Mutating a nanobody against a Myceligenerans phosphopantetheine binding protein

The nanobody covered a mostly helical surface of the phosphopantetheine binding protein from Myceligenerans, where exposed hydrophobic side chains lay among serines and acidic residues.

Target sequence: MKAEKDERVDPGTMSAAIGETMGEVLGVAALGADEDFFARGGDSLRALEMVSRLGSHPAVPLARSSEAQSRLVESVFVDGTPAGLATVLTEFENH

Starting nanobody: QVQLVESGGGLVQAGASLRLSCAASGSTFIDNVLVVGWYRQAPGKQRELVAAIALSQNKTNYADSVKGRFTISRDRAKNMVYLQMNSLKPEDTAVYYCNFIYTEGGELGESWGQGTQVTVSS

On the target, Leu48, Val73, Phe77 and Val78 formed a greasy patch, with Asp43, Ser44, Ser70 and Glu74 offering polar partners. All structures and binding outcomes described here came from computational prediction, and none was measured. Residues are numbered sequentially along each chain, without an antibody numbering scheme. Every mutation was in the nanobody, and each design was built on and compared with the reference, the best design up to that point.

1. The starting nanobody received Ala54Val, Glu104His, Gly105Gln and Leu108Tyr. Ala54 in CDR2 had rested against target Glu74 and Leu108 in CDR3 against target Leu48 and Val73, while positions 104 and 105 had no lasting contact. This design was superior by the score and became the reference. Val54 extended its packing to target Val78, and Tyr108 kept the leucine's partners while hydrogen bonding to the backbone of target Ser70. Either gain may have helped, although the nanobody's Leu34 and Val35 lost some packing.

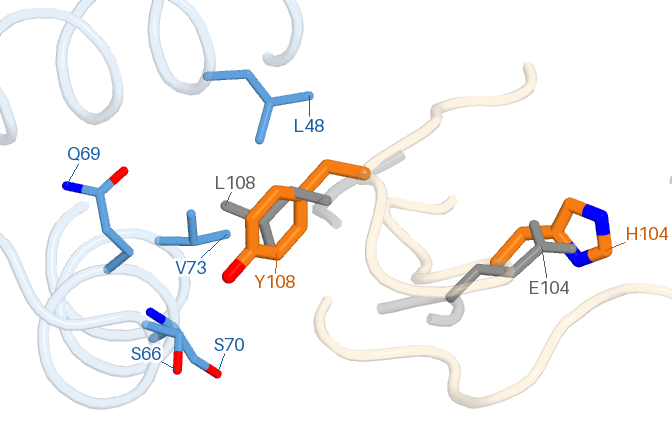
Leu108Tyr and Glu104His, with old side chains in gray, new ones in orange, and target residues including Leu48, Ser70 and Val73 in blue. Throughout, dashed lines are the polar contacts of just the one model drawn; only those that persist from model to model count as bonds in the text.

2. Leu34Phe, Asn61Asp, Ile101His and Gly109Asp came next. Asn61 in CDR2 had hydrogen bonded to the backbone of target Phe77 and Val78, Ile101 in CDR3 had lain against target Ser44 and Phe77, and the other two only grazed the surface. By the score the result was far inferior, and it could not be placed reliably on the target. Aspartate lacks asparagine's hydrogen bond donor and histidine is more polar than isoleucine, so both were plausible causes.

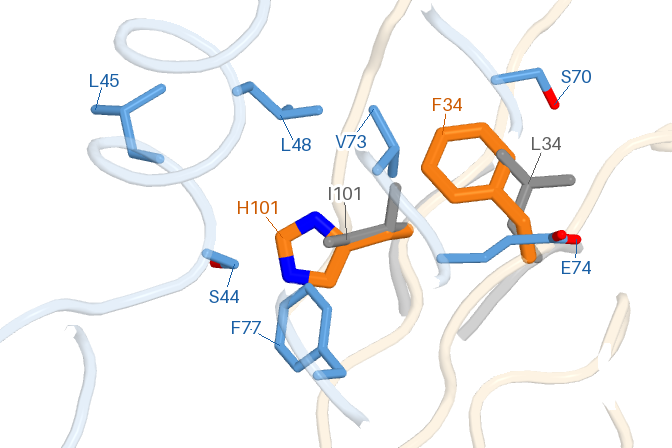
Ile101His and Leu34Phe, overlaid on the reference pose, with target Ser44, Val73, Glu74 and Phe77.

3. This design combined Ala52His, Asn61Ser, Asn99Ser and Ile101Gln. Ala52, Asn61 and Ile101 had all met target Phe77, and Asn99 had hydrogen bonded to target Ser44. It proved far inferior by the score, with no dependable binding geometry. Surrounding the target's phenyl ring with more polar side chains probably suited it poorly.

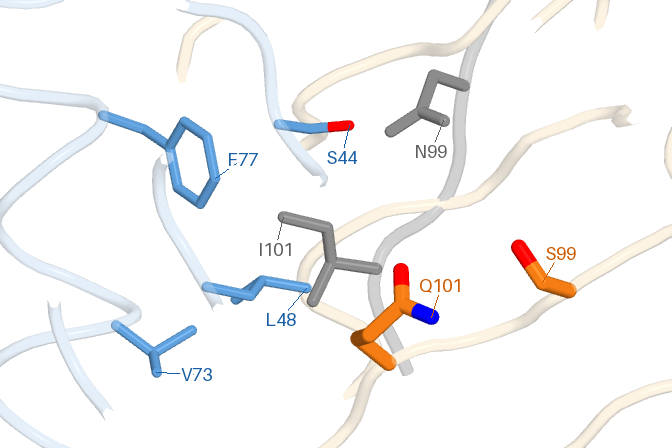
Ile101Gln and Asn99Ser with target Ser44, Leu48, Val73 and Phe77.

4. Asn61Thr accompanied Tyr108Gly, Gly109Ala and Glu110Leu in CDR3. Asn61 and Tyr108 had supplied packing and hydrogen bonds to the target backbone, Gly109 had brushed target Leu48, and Glu110 had hydrogen bonded to target Ser44. The score placed this design far below the reference. Leu110 packed against target Ser44, Leu45 and Leu48, but Thr61 and Gly108 made only glancing contact. The added packing apparently could not repay the lost ring and hydrogen bonds.

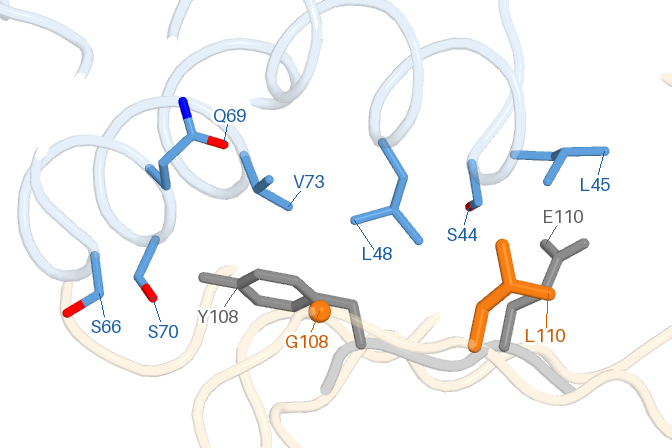
Glu110Leu and Tyr108Gly with target Ser44, Leu45, Leu48 and Val73.

5. The mutations were Leu34Met, Ser56Gly, Ile101Leu and Glu110Pro. Ser56 had hydrogen bonded to target Glu74 and Glu110 to target Ser44, while Ile101 lay against target Ser44 and Phe77 and Leu34 made light contact. The design was far inferior by the score, and its placement was uncertain. Glycine and proline offer no side-chain hydrogen bonds, which may have loosened both polar attachments.

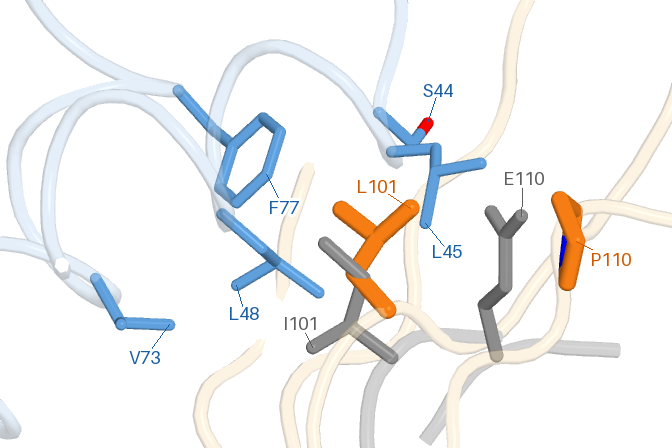
Ile101Leu and Glu110Pro with target Ser44, Leu45, Leu48 and Phe77.

6. Leu34His and Val35Ile in CDR1 were joined by Ala52Lys and Ile101Thr. Leu34 had skimmed the surface, whereas the other three had pressed on target Phe77. A far inferior score followed, without a trustworthy model of the complex. A long, charged lysine in place of alanine may have crowded the ring, though its effect was not isolated.

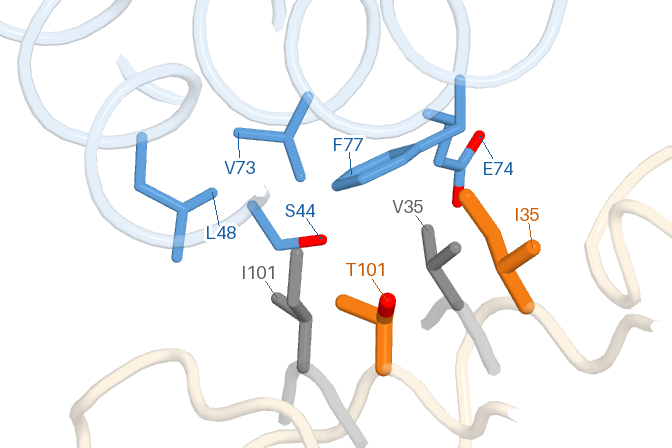
Ile101Thr and Val35Ile with target Ser44, Val73, Glu74 and Phe77.

7. Ile101Thr returned with Leu34Asn, Val54Gly and Lys59Ser. Val54 and Lys59 had covered target Val78, Ile101 had met target Ser44 and Phe77, and Leu34 had been only loosely engaged. By the score, this was far inferior. Asn34 gained a hydrogen bond to target Ser70, but Gly54 and Ser59 scarcely reached the target, and Thr101 touched target Leu48 instead of its former partners. Poorer coverage of target Phe77 and Val78 was a likely cost.

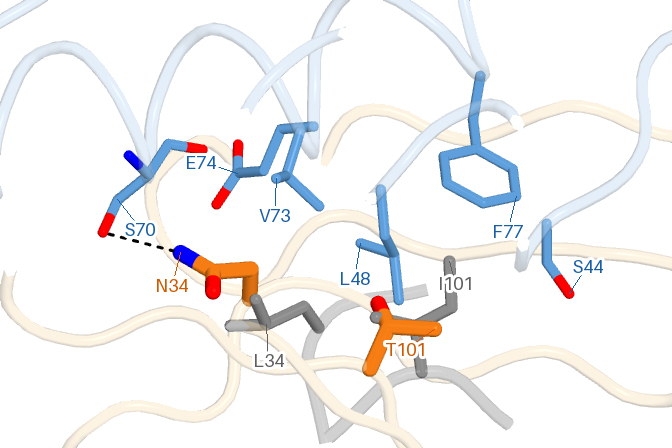
Ile101Thr and Leu34Asn with target Leu48, Ser70, Val73 and Phe77.

8. Asn32Arg, Leu55Pro, Asn58Asp and Glu110Asp were made together. Of the old residues, only Glu110 had held steady contacts, with target Ser44 and Leu45. The design was superior by the score and replaced design 1 as the reference. Arg32 in CDR1 formed a salt bridge with target Glu74, and the shorter Asp110 kept the hydrogen bond to target Ser44. Pro55 and Asp58 made no steady contact, but the nanobody's Gln57 and Tyr108 gained hydrogen bonds to target Ser75 and Ser70, respectively. The new charge pairing was a plausible explanation, though altered loop shape could have contributed.

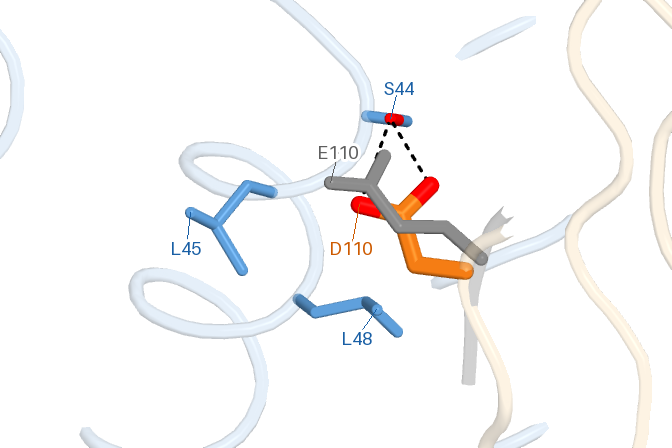
Glu110Asp with target Ser44, Leu45 and Leu48.

9. The new reference received Gln57Leu, Glu107Gln, Tyr108Leu and Asp110Glu. Gln57, Tyr108 and Asp110 had hydrogen bonded to target Ser75, Ser70 and Ser44, respectively, and Glu107 had no regular partner. This combination came out inferior by the score. Leu57 lay against target Glu74 and Glu110 preserved the bond to target Ser44, but Leu108 retained only target Leu48. The missing reach and hydroxyl of tyrosine probably mattered.

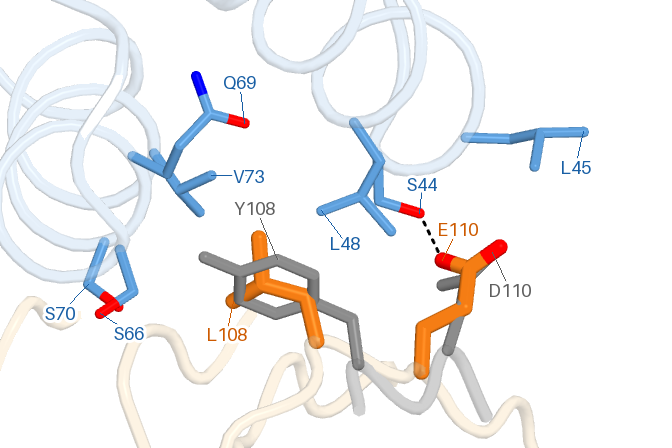
Tyr108Leu and Asp110Glu with target Ser44, Leu48, Ser70 and Val73.

10. Leu34Arg, Ala52Trp, Val54His and Asn61Ser altered residues facing one target helix. Leu34 and Val54 had both touched target Glu74, and Ala52 and Asn61 had contacted target Phe77. The score was far inferior, and no reliable arrangement emerged. Three larger side chains may have left too little room for the helix.

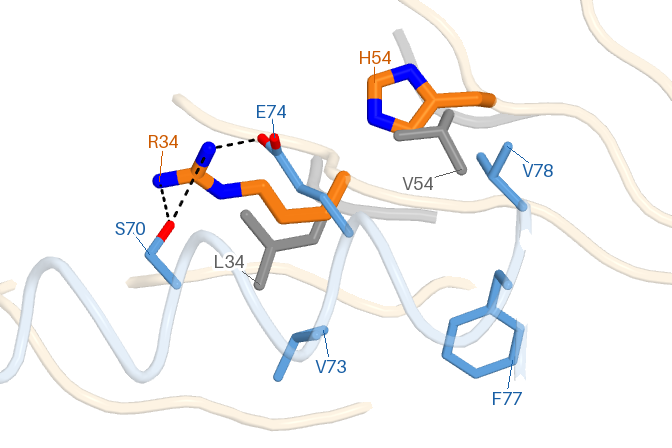
Val54His and Leu34Arg with target Val73, Glu74, Phe77 and Val78.

11. Next came Lys59Arg, Asn99Phe, Tyr108Pro and Asp110Glu. Lys59 had leaned on target Val78, Asn99 and Asp110 had hydrogen bonded to target Ser44, and Tyr108 had spanned target Leu48, Ser70 and Val73. Judged by the score, the design was far inferior. Arg59 and Glu110 preserved the earlier contacts, whereas Phe99 traded a hydrogen bond for packing against target Ser44 and Phe77, and Pro108 merely brushed target Leu48. Those last two mutations were therefore the likelier causes.

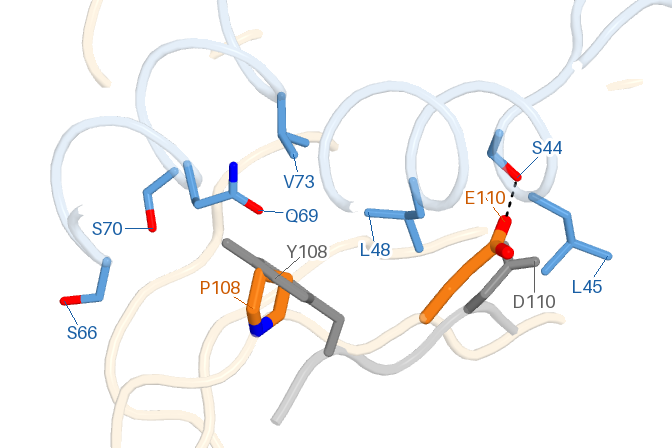
Tyr108Pro and Asp110Glu with target Ser44, Leu48, Ser70 and Val73.

12. This design carried Arg32Lys, Val54Leu, Ser56Lys and Tyr108Leu. The first three positions had converged on target Glu74, while Tyr108 had engaged target Leu48, Ser70 and Val73. It was far inferior to the reference by the score. Lys32 formed no salt bridge, Lys56 hardly reached target Glu74, Leu54 lost target Val78, and Leu108 packed without hydrogen bonding. Positive charge near the glutamate seemed insufficient without suitable geometry.

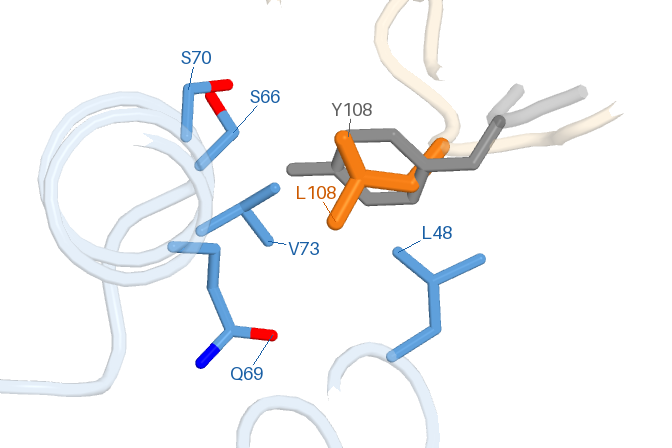
Tyr108Leu with target Leu48, Gln69, Ser70 and Val73.

13. Arg32Tyr, Val35Leu, Lys59Arg and Ile101Phe followed. Arg32 had paired with target Glu74, Val35 had touched target Phe77 and Lys59 target Val78, and Ile101 had nestled among target Ser44, Leu48, Val73 and Phe77. The outcome was a far inferior score and an unresolved binding mode. Tyrosine removed the positive charge, and phenylalanine may have overfilled the space at position 101.

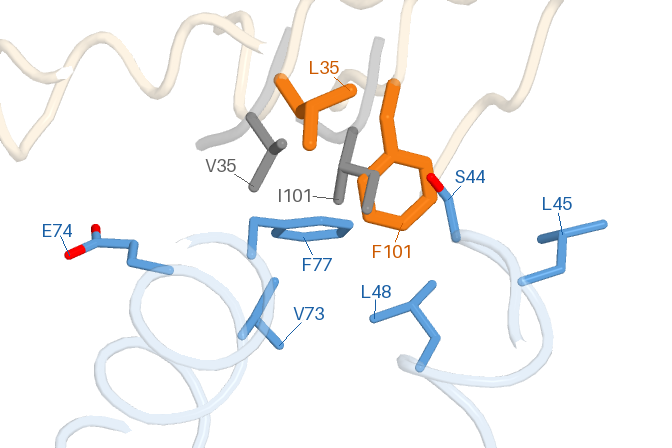
Ile101Phe and Val35Leu with target Ser44, Leu48, Val73 and Phe77.

14. Leu34Arg was combined with Gln57Tyr, Asn99Tyr and Asp110Leu. Leu34 had rested on target Val73 and Glu74, Gln57 had hydrogen bonded to target Ser75, and Asn99 and Asp110 to target Ser44. The design scored as far inferior and could not be positioned with confidence. Replacing both polar side chains at target Ser44 with bulkier ones was a possible reason.

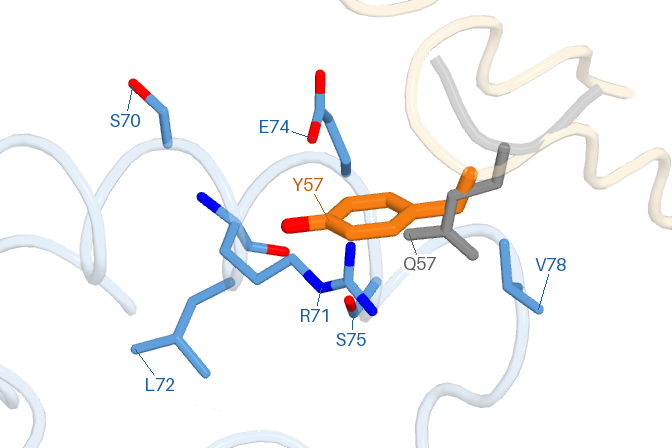
Gln57Tyr, overlaid on the reference pose, with target Arg71, Glu74, Ser75 and Val78.

15. The mutations here were Ile30Gly, Gln57Leu, Ile101Val and Thr103Leu. Gln57 had hydrogen bonded to target Ser75 and Ile101 had sat on the greasy patch, while the others lacked stable contacts. By the score the design was about level with the reference, which was retained. Val101 still met target Leu48 and Phe77, Leu57 lay against target Glu74, and the nanobody's Asp110 gained a hydrogen bond to the backbone of target Leu45. Valine, branched and nonpolar like isoleucine, appeared to preserve enough packing in this setting.

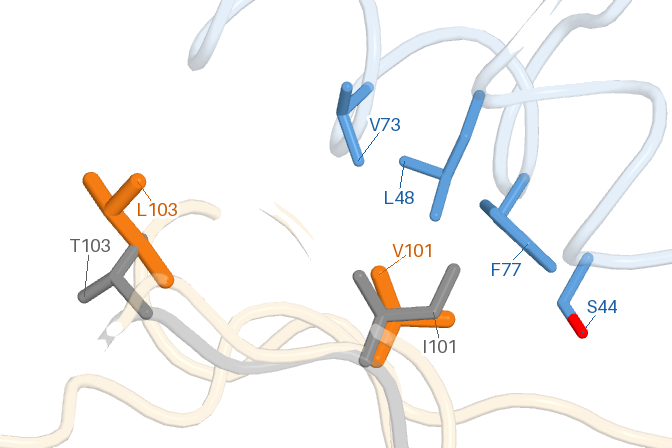
Ile101Val and Thr103Leu with target Ser44, Leu48, Val73 and Phe77.

16. Arg32Asn, Leu34Phe, Asn61Ile and Tyr108Gln were introduced. Arg32 and Leu34 had contacted target Glu74, Asn61 the backbone of target Phe77, and Tyr108 target Leu48, Ser70 and Val73. This set was far inferior by the score. Phe34 and Ile61 still packed against the helix, but the salt bridge and the hydrogen bond from position 61 vanished, and Gln108 only skimmed the surface. Nonpolar contact apparently did not substitute for those directional interactions.

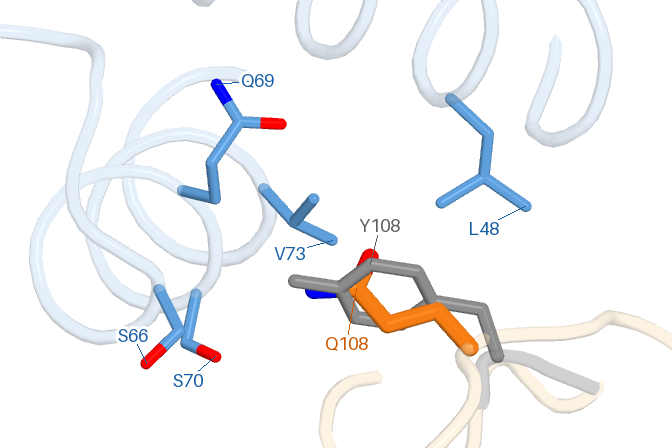
Tyr108Gln with target Leu48, Gln69, Ser70 and Val73.

17. Ile101Val reappeared with Arg32His, Ser56Ala and Asp110Arg. Arg32 and Ser56 had held target Glu74, Asp110 had hydrogen bonded to target Ser44, and Ile101 had covered the greasy patch. The score marked the design as far inferior, and its position on the target was uncertain. Because design 15 had tolerated Val101, the three changes to polar contacts were the stronger suspects.

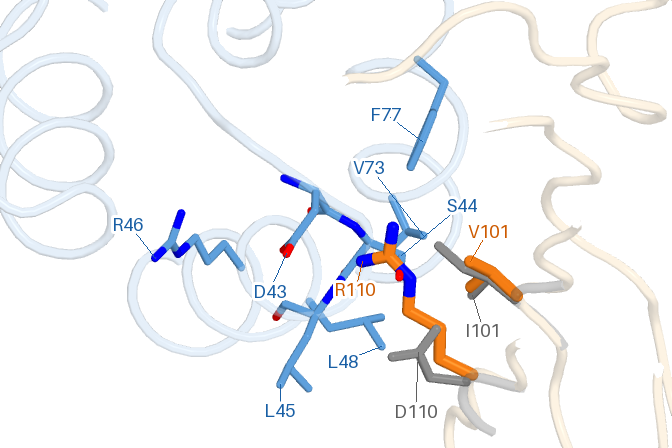
Ile101Val and Asp110Arg, overlaid on the reference pose, with target Asp43, Ser44, Arg46 and Phe77.

Design 8 was the best overall, superior to the starting nanobody by the score and with a confidently predicted interface. It carried Ala54Val, Glu104His, Gly105Gln and Leu108Tyr from design 1, together with Asn32Arg, Leu55Pro, Asn58Asp and Glu110Asp.

Final nanobody: QVQLVESGGGLVQAGASLRLSCAASGSTFIDRVLVVGWYRQAPGKQRELVAAIVPSQDKTNYADSVKGRFTISRDRAKNMVYLQMNSLKPEDTAVYYCNFIYTHQGEYGDSWGQGTQVTVSS

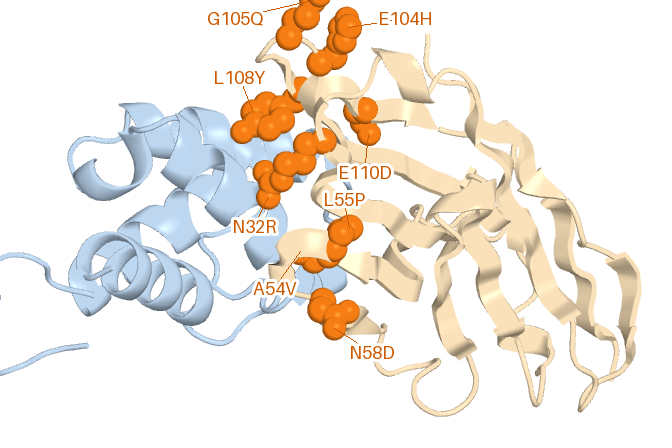
The final complex, with the target in pale blue, the nanobody in pale orange and side chains that differ from the start as orange spheres.

The predictions favored a closely fitted hydrophobic center bordered by specific polar contacts, although mutations always came in groups and individual roles remained inferences. Target Phe77 was best covered by the nanobody's compact Val35, Ala52 and Ile101, with framework Leu49 alongside, and valine was tolerated at 101 in one combination. Nanobody Val54 and Lys59 covered target Val78, and Leu34 lay over target Val73 and Glu74. Tyrosine suited position 108, probably because it could pack against target Leu48 and Val73 while hydrogen bonding to target Ser70.

Around that center, the predictions favored nanobody Arg32 and Ser56 facing target Glu74, and Asn61 bonding to the backbone of target Phe77. Target Ser44 was held by the nanobody's Tyr39, Asn99 and an acidic residue at 110, while position 57 seemed more forgiving. The models disfavored combinations that put bulky or polar residues at 52 or 101, removed Tyr108, or stripped away the polar partners of target Ser44 and Glu74.